Nanobody design review for MipZ

The target is MipZ, the division plane positioning ATPase of Corynebacterium sanguinis: MIIAVTNIKGGLLRTTTSMLLAESFRQLGYPVAVVDATLCNDCRTWAEELPEIPVHSVRLPAHMEMAPNQIAEFVDLVSSVHKNLGEEGIVVIDTNSHDQRIIELVNQVASHVLVPADDAPASTQPTLATIAATTAPLTVFSSALGSNLPHEVIDAVKNAGGHVASSTISYAWDEKFDPRVVMPEYINLARELAAV

The starting binder is a nanobody (VHH): EVQLVESGGGTVQPGGSLRLSCEVSGTDISSYNSGWDRQAPGKQRELVATILRSGITIYADSVKGRFAISRDKDKNTVYLEMNNLKPEDTAVYYCDVFRFDIKRGRTLVSWGQGTQVTVSS

Predicted complex (target, then binder):
Amino acid sequence: MIIAVTNIKGGLLRTTTSMLLAESFRQLGYPVAVVDATLCNDCRTWAEELPEIPVHSVRLPAHMEMAPNQIAEFVDLVSSVHKNLGEEGIVVIDTNSHDQRIIELVNQVASHVLVPADDAPASTQPTLATIAATTAPLTVFSSALGSNLPHEVIDAVKNAGGHVASSTISYAWDEKFDPRVVMPEYINLARELAAV
Amino acid sequence: EVQLVESGGGTVQPGGSLRLSCEVSGTDISSYNSGWDRQAPGKQRELVATILRSGITIYADSVKGRFAISRDKDKNTVYLEMNNLKPEDTAVYYCDVFRFDIKRGRTLVSWGQGTQVTVSS
């Protein structure tokens, strides 16, 4: 399974989701790897917290356009990572925000798309745009403080034939974020994704 | 039907060299990524080398600088040149071709039957 974690809107815990989702699948007994397709290698800050998760960094062009050969090359790189994990392998792709080109890339290689979202007014339109541009099977989940997803987002997911996850993430307000506090919730999310 | 036949294995002394060949039939290798894996007795199968359709090569750390993957599109053949061989390189070597299948949402892989490489003094 190749799962891309994506939303055009930043600040929705995309990299946190990618790394904790990969660890959740590892704890469930799957071979796992992360492909870090972010501009700043954001998954590197997790190396000490989750040292058993292999991370493959891919430097994408900073320019708005990707040539067809660059898209094919990315697909081939992700395929290589997936092959090396075996048939039961899970690849999690962490993506940039604010770059619609990433959705075009994800549509070429993801078997499933996970969209973290919240109930903030500034997030609704970018989340709807992400859903509308995604051609792979998709799941949306609330990534913030047990918040309910807006009805527009729920309707858009259902109209696209996607899934609204029952799993929600309890965001710890404490400045000392401990991923172990939210791991049971991410494990439940991984189980929902494995069932699709 | 895609078929892969490995050859060029054998027994060699430490520091020796071998060239493995993988002849592919039933498809054009230019449409696929190709690779070599190995499996030593009692160990898990591991990546050795990959060549992508673009020509980008990827190597396991244990073989970098000693092994070289290549292909000949005219002969529809994938090669692994192995130099400065060590006893820990002893394994069955399997070639593969693979590609992403967007409709199935997974990587499809075709394996060869393997060729034995033995490095012993």
């Amino acid at each position: 399974m190749i799962i891309a974690v994506t939303n055009i809107k930043g600040g929705l815990l995309r990299t946190t989701t990618s790394m904790l989702l990969a660890e959740s699948f590892r704890q469930l007994g799957y071979p796992v790897a992360v492909v870090d397709a972010t501009l700043c290698n954001d998954c590197r800050t997790w190396a000490e917290e989750l040292p058993e998760i292999p991370v493959h960094s891919v430097r994408l062009p900073a320019h708005m356009e990707m040539a067809p050969n660059q898209i094919a090359e990315f697909v081939d790189l992700v395929s290589s990572v997936h092959k090396n994990l075996g048939e039961e392998g899970i690849v999690v792709i962490d993506t940039n925000s604010h770059d619609q080109r990433i959705i075009e890339l994800v549509n070429q290689v993801a078997s499933h798309v996970l969209v973290p979202a919240d109930d903030a007014p500034a997030s609704t339109q970018p989340t709807l745009a992400t859903i509308a541009a995604t051609t792979a099977p998709l799941t949306v989940f609330s990534s913030a403080l047990g918040s309910n997803l807006p009805h527009e987002v729920i309707d858009a997911v259902k109209n696209a034939g996607g899934h609204v996850a029952s799993s929600t993430i309890s965001y710890a307000w404490d400045e000392k974020f401990d991923p172990r506090v939210v791991m049971p919730e991410y494990i439940n999310l991984a189980r929902e994704l494995a069932a699709v | 039907e895609v078929q892969l036949v490995e050859s060029g294995g054998g027994t060699v002394q430490p520091g020796g060299s071998l060239r493995l060949s993988c002849e592919v039939s039933g498809t054009d290798i230019s449409s696929y990524n190709s690779g070599w894996d190995r499996q030593a007795p009692g160990k898990q199968r591991e990546l050795v080398a990959t060549i992508l359709r673009s020509g980008i090569t990827i190597y396991a750390d244990s073989v970098k600088g000693r092994f070289a993957i290549s292909r000949d599109k005219d002969k529809n053949t994938v090669y692994l040149e192995m130099n400065n061989l060590k006893p820990e390189d002893t394994a069955v070597y399997y070639c593969d071709v693979f590609r992403f299948d967007i409709k199935r949402g997974r990587t499809l892989v075709s394996w060869g039957q393997g060729t034995q490489v033995t490095v012993s003094s």

The site is mostly helical. It spans target residues A72 to N84, with a neighboring patch formed by N107 to V109, loop residues A110 and S111, and strand residue I2. The binder's CDR1 and CDR2 meet target D76, its D37 and D96 form salt bridges with target K83, and its CDR3 reaches across the helix to the neighboring patch. Numbering is sequential along each chain and follows no antibody scheme. All structures and binding outcomes here are computed predictions, and none comes from an experiment.

The first candidate mutates R to K at position 53, in CDR2. Provided this lysine is present, the binder's hold on the target is predicted to loosen sharply. Binder R53 forms a salt bridge with target D76, whereas the variant cannot be placed reliably on the target. Lysine keeps the positive charge, so arginine's reach and broad hydrogen-bonding head probably matter too.

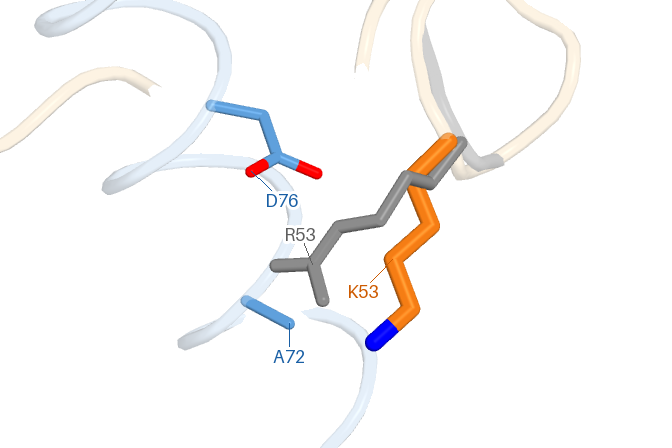
R to K at position 53 is overlaid on the earlier pose, with the old side chain gray, the new one orange, and target residues A72 and D76 blue. Here and below, any dashes link polar atoms that lie close in one sampled model; the text follows the consensus of the predictions, so the two can differ.

The variant with F to L at position 98, in CDR3, shows a large loss of predicted affinity. Binder F98 rests against target S79, S80 and K83, and with leucine no dependable complex emerges. Leucine is still hydrophobic, but may cover this stretch of helix less well than a flat ring.

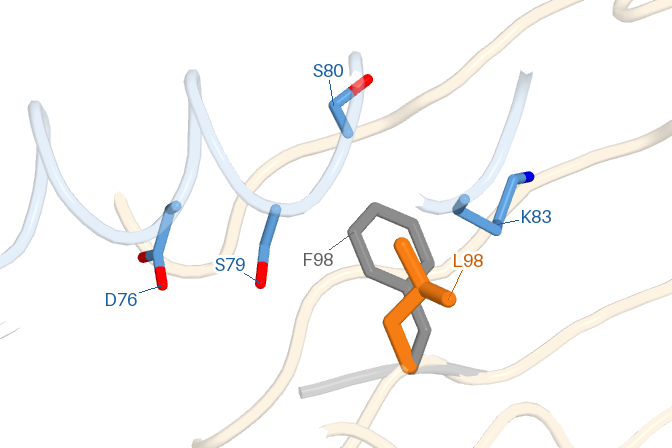
F to L at position 98 is overlaid on the earlier pose beside target D76, S79, S80 and K83.

It seems that R to G at position 99, in CDR3, is strongly unfavorable to predicted binding. Binder R99 only grazes target S79, so direct contact does little to explain why the variant's placement becomes uncertain. Glycine may make the backbone too flexible between the binder's two contacting phenylalanines.

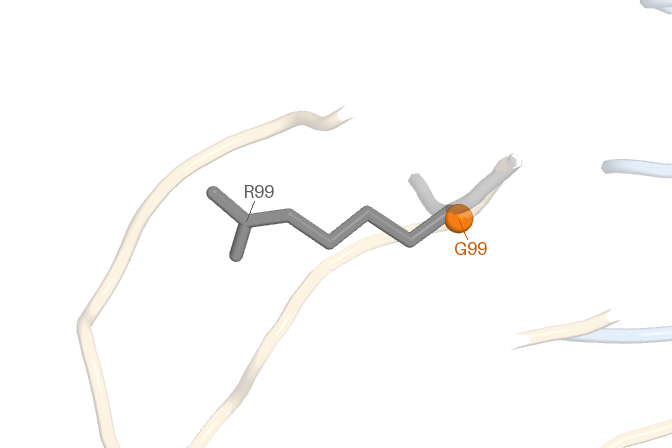
R to G at position 99 is overlaid on the earlier pose, with no target residue near enough to draw.

With F to T at position 100, in CDR3, the binder's hold is expected to weaken greatly. Binder F100 lies against a hydrophobic cluster of target I2, V75 and V109. The variant has no clear binding mode, plausibly because a short, polar threonine cannot span those three side chains.

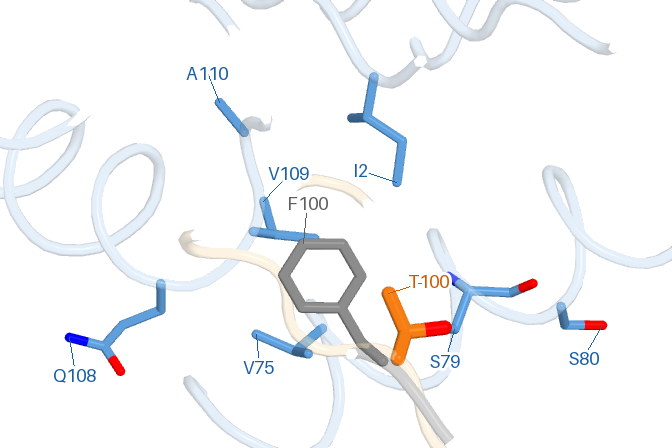
F to T at position 100 is overlaid on the earlier pose among target residues including I2, V75 and V109.

Mutating T to I at position 107, in CDR3, brings a steep drop in predicted affinity. Binder T107 hydrogen-bonds to target S79 and H82, while the variant fails to dock convincingly. Isoleucine keeps the branched shape but lacks the hydroxyl, which suggests that this spot prefers a polar partner.

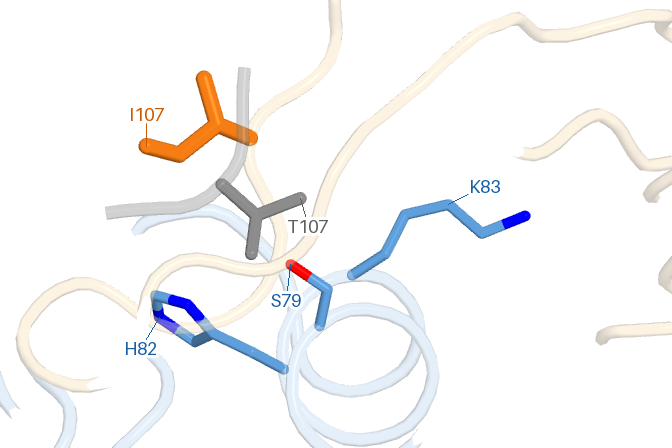
T to I at position 107 is overlaid on the earlier pose near target S79, H82 and K83.

Placed in the best design so far, I to P at position 56 appears very harmful to modelled binding. This CDR2 isoleucine leans on target E73, and with proline the binder's position is unresolved. Proline restricts the backbone and removes an amide hydrogen, so it may distort the loop as well as shorten the side chain.

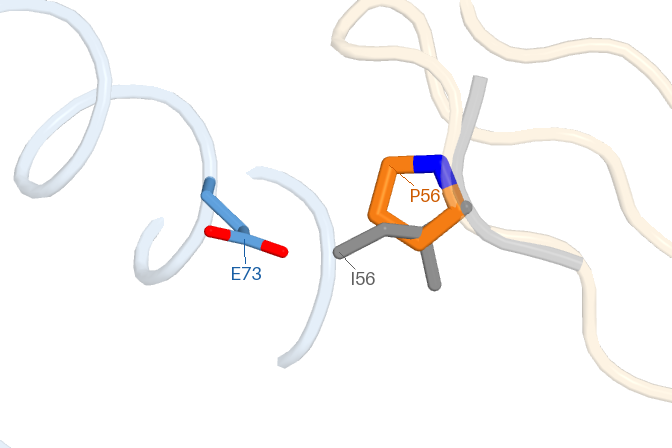
I to P at position 56 is shown beside target E73.

Provided F to W at position 98 is present, the predicted hold loosens, though less severely than in the preceding candidates. The phenylalanine's contacts with target S79, S80 and K83 give way to an uncertain arrangement. Tryptophan preserves an aromatic face, but its larger ring system may fit this space poorly.

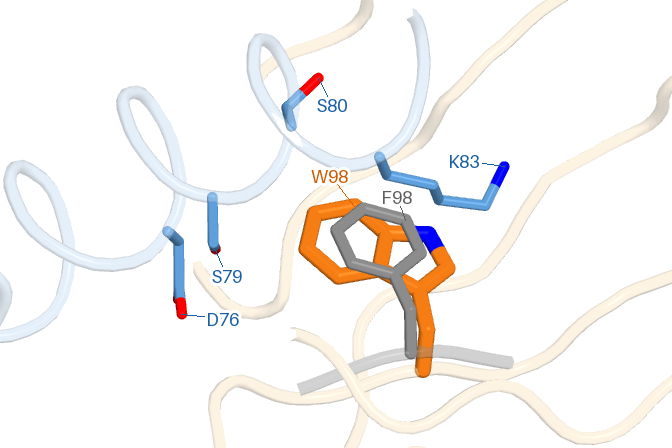
F to W at position 98 is shown with target D76, S79, S80 and K83.

The candidate carrying L to Y at position 52, in CDR2, loses a great deal of predicted affinity. Binder L52 sits against target D76 and L77, and the tyrosine version yields no trustworthy complex. A long, rigid ring may crowd a spot that a compact aliphatic side chain fills comfortably.

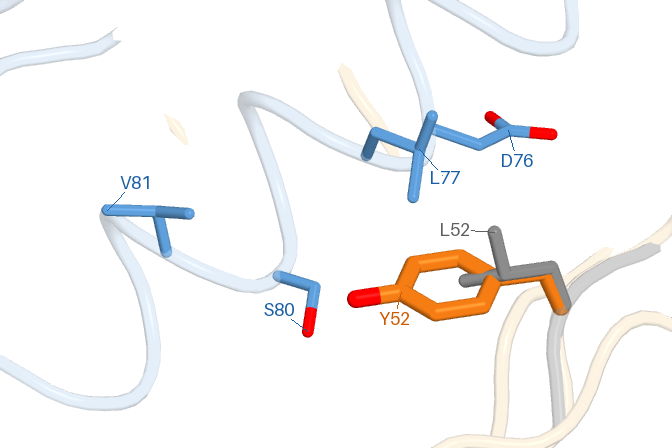
L to Y at position 52 is overlaid on the earlier pose near target D76, L77, S80 and V81.

It seems that T to Y at position 50, also in CDR2, works heavily against computed binding. Binder T50 makes only glancing contact with target S80 and K83. A larger residue could in principle close that gap, but the variant finds no settled position, so there may be little spare room.

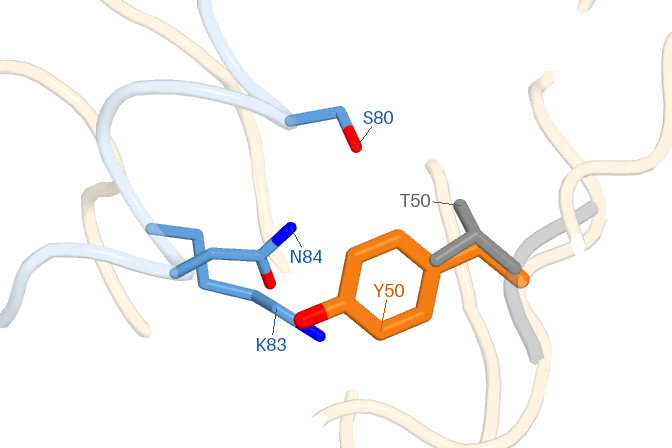
T to Y at position 50 is overlaid on the earlier pose near target S80, K83 and N84.

With F to V at position 98, the binder's grip is predicted to slacken markedly. No reliable interface replaces the ring's packing against target S79, S80 and K83. Two smaller residues and a larger one have now fallen short here, which points to a need for phenylalanine's particular size and shape.

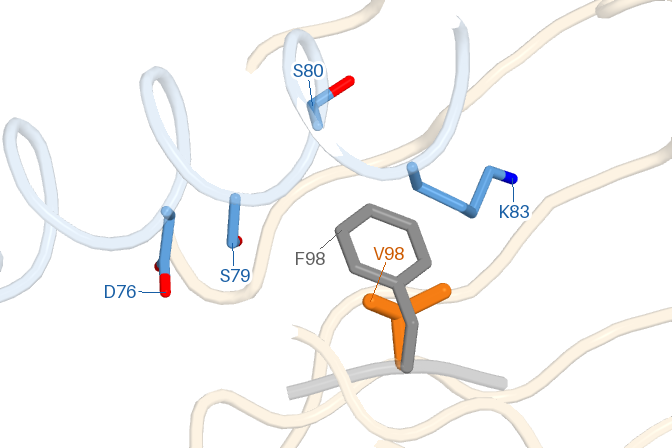
F to V at position 98 is shown with target D76, S79, S80 and K83.

Changing N to G at position 33, in CDR1, gives a large loss of predicted affinity. Binder N33 both touches target D76 and hydrogen-bonds to it. Glycine has no side chain for either role, and the variant's docking is doubtful, consistent with target D76 being an anchor point.

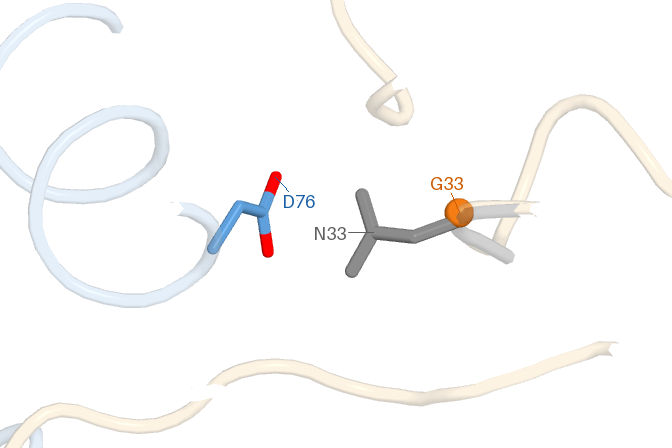
N to G at position 33 is overlaid on the earlier pose beside target D76.

The mutation G to N at position 35, in CDR1, looks highly unfavorable to predicted binding. Binder G35 has no persistent contact with the target, so lost contacts cannot explain why the complex becomes ill-defined. An added side chain might crowd neighboring binder residues that face the helix.

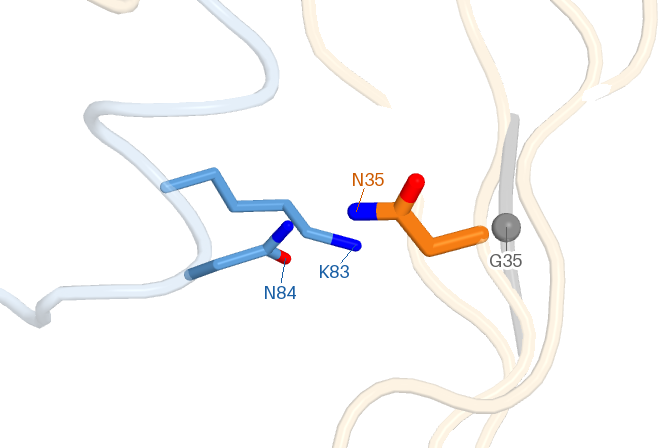
G to N at position 35 is overlaid on the earlier pose near target K83 and N84.

When T to I at position 50 is present, the expected hold is far weaker. Threonine's light touch on target S80 and K83 gives way to no credible binding mode. Since isoleucine and tyrosine both fare badly, the position probably needs something small, and perhaps polar as well.

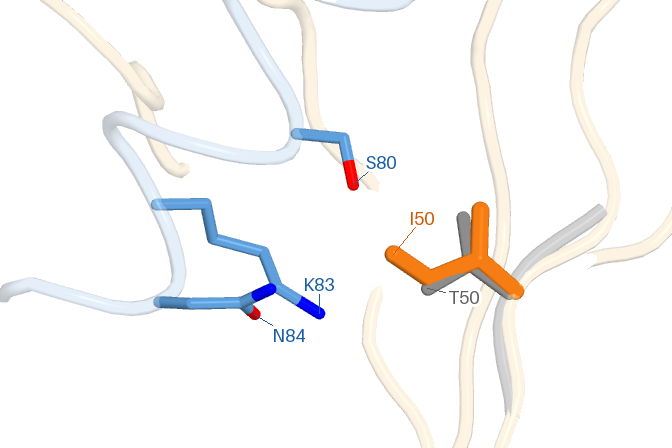
T to I at position 50 is overlaid on the earlier pose near target S80, K83 and N84.

The variant with G to A at position 105, in CDR3, shows a gain in predicted affinity. Glycine only brushes target S111, whereas alanine packs against it, and binder F100 picks up a contact with target S79. The methyl group probably fills a small gap and may also steady the loop. This candidate replaces the starting sequence as the best design so far, and A105 is carried forward.

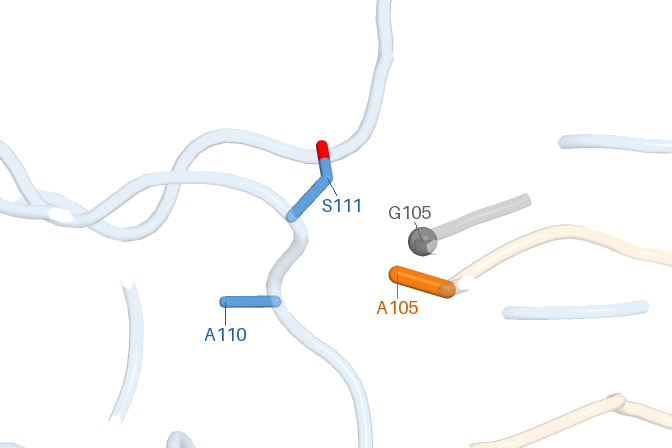
G to A at position 105 is shown beside target A110 and S111.

It seems that F to W at position 98, now placed alongside A105, is strongly unfavorable to predicted binding. Phenylalanine still lies against target S79, S80 and K83 in this background, and tryptophan again leaves the complex unresolved. The alanine further along the loop apparently does nothing to accommodate the bigger ring.

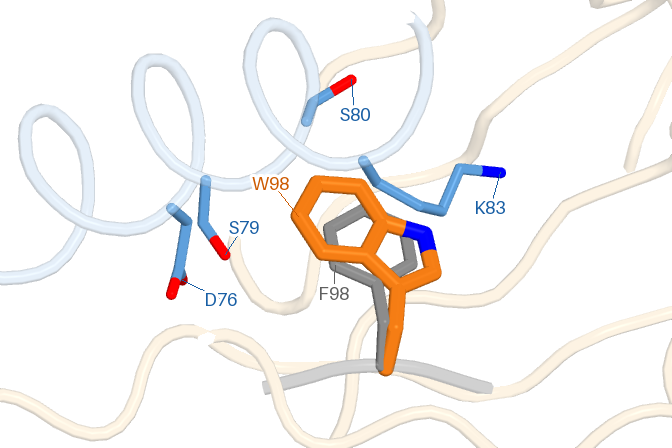
F to W at position 98 is overlaid on the earlier pose beside target D76, S79, S80 and K83.

Provided T to L at position 107 is present, the modelled hold loosens greatly. Binder T107 hydrogen-bonds to target S79 and H82 and also rests against S79. Leucine touches target S79, H82 and K83 but makes neither hydrogen bond, and binder F100 loses its contact with target S79. Together with the isoleucine result, this suggests that more hydrophobic surface is a poor trade for the hydroxyl.

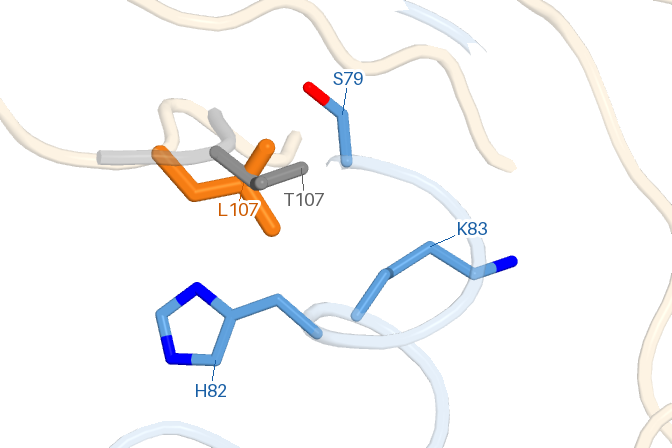
T to L at position 107 is shown with target S79, H82 and K83.

Mutating F to R at position 100 yields a gain in predicted affinity. Arginine keeps the ring's contacts with target I2, V75 and V109, gives up the one with S79, and adds hydrogen bonds to target S111 and the backbone of target V109. Elsewhere, binder I102 now meets target V109, while binder T107 gains packing against target H82 and loses its hydrogen bond to target S79.

Arginine's long hydrocarbon stem probably covers the hydrophobic cluster as threonine could not, while its tip reaches polar partners that phenylalanine cannot hydrogen-bond to. R100 joins A105 in the best design so far.

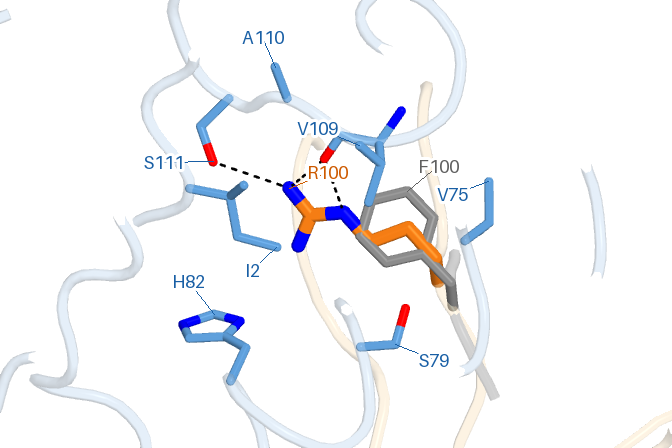
F to R at position 100 is shown among target residues including I2, V75, V109 and S111.

Placed in that design, D to L at position 101, in CDR3, appears very damaging to predicted binding. Binder D101 makes no lasting contact with the target, yet the variant cannot be positioned with confidence, so the contacts offer no explanation. The aspartate may help shape the loop or suit a position exposed to water. It stays in place.

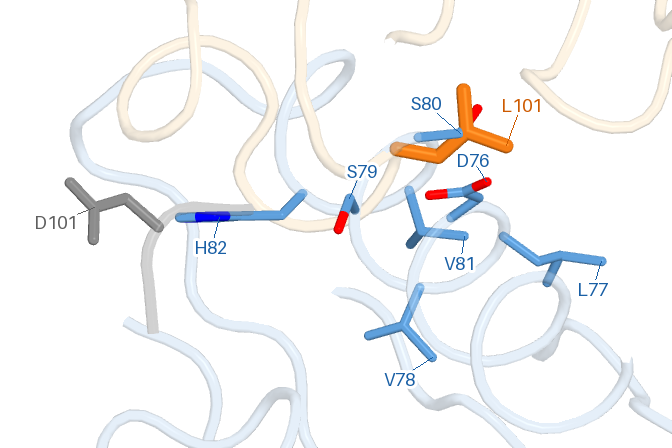
D to L at position 101 is overlaid on the earlier pose with target residues D76 through H82.

The best design overall carries G to A at position 105 and F to R at position 100: EVQLVESGGGTVQPGGSLRLSCEVSGTDISSYNSGWDRQAPGKQRELVATILRSGITIYADSVKGRFAISRDKDKNTVYLEMNNLKPEDTAVYYCDVFRRDIKRARTLVSWGQGTQVTVSS

Its predicted binding is far better than that of the starting design, although the modelled interface is only moderately certain. That interface also includes a hydrogen bond from binder S54 to target E73.

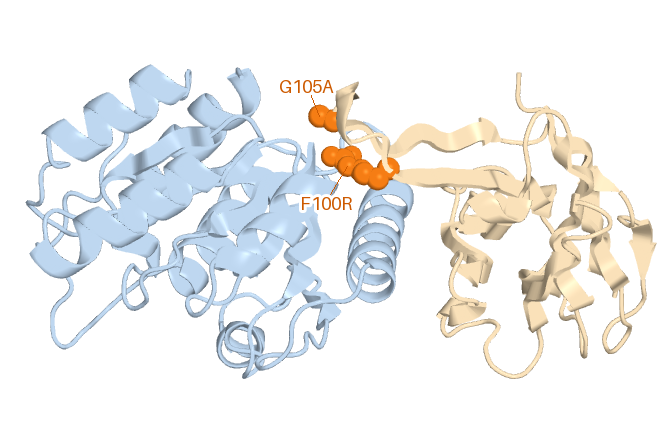
The whole final complex is shown with the target pale blue, the binder pale orange, and the mutated side chains R100 and A105 as orange spheres.

Against this target, the predictions favor a binder that pairs with the charges on the main helix and fits closely between them. Target D76 is best served by arginine at binder position 53, where lysine does not substitute, and by the hydrogen-bonding N33. Target K83 pairs with binder D37 and D96, though neither is varied here. Between these charges, the predictions prefer phenylalanine at 98 and a compact leucine at 52, with isoleucine at 56 against target E73 and a hydroxyl at 107 for target H82.

Both predicted gains lie at the neighboring patch around target S111. There the favored side chains are a small alanine at 105 and, at 100, a long residue that covers target I2, V75 and V109 while donating hydrogen bonds. The predictions argue against added bulk at binder positions 35, 50 and 52, resizing the side chain at 98, a short residue at 100, and hydrophobic replacements at 107. They also disfavor proline at 56, glycine at 99 and leucine at 101, and the last two suggest that a residue with little or no target contact can still matter to the interface.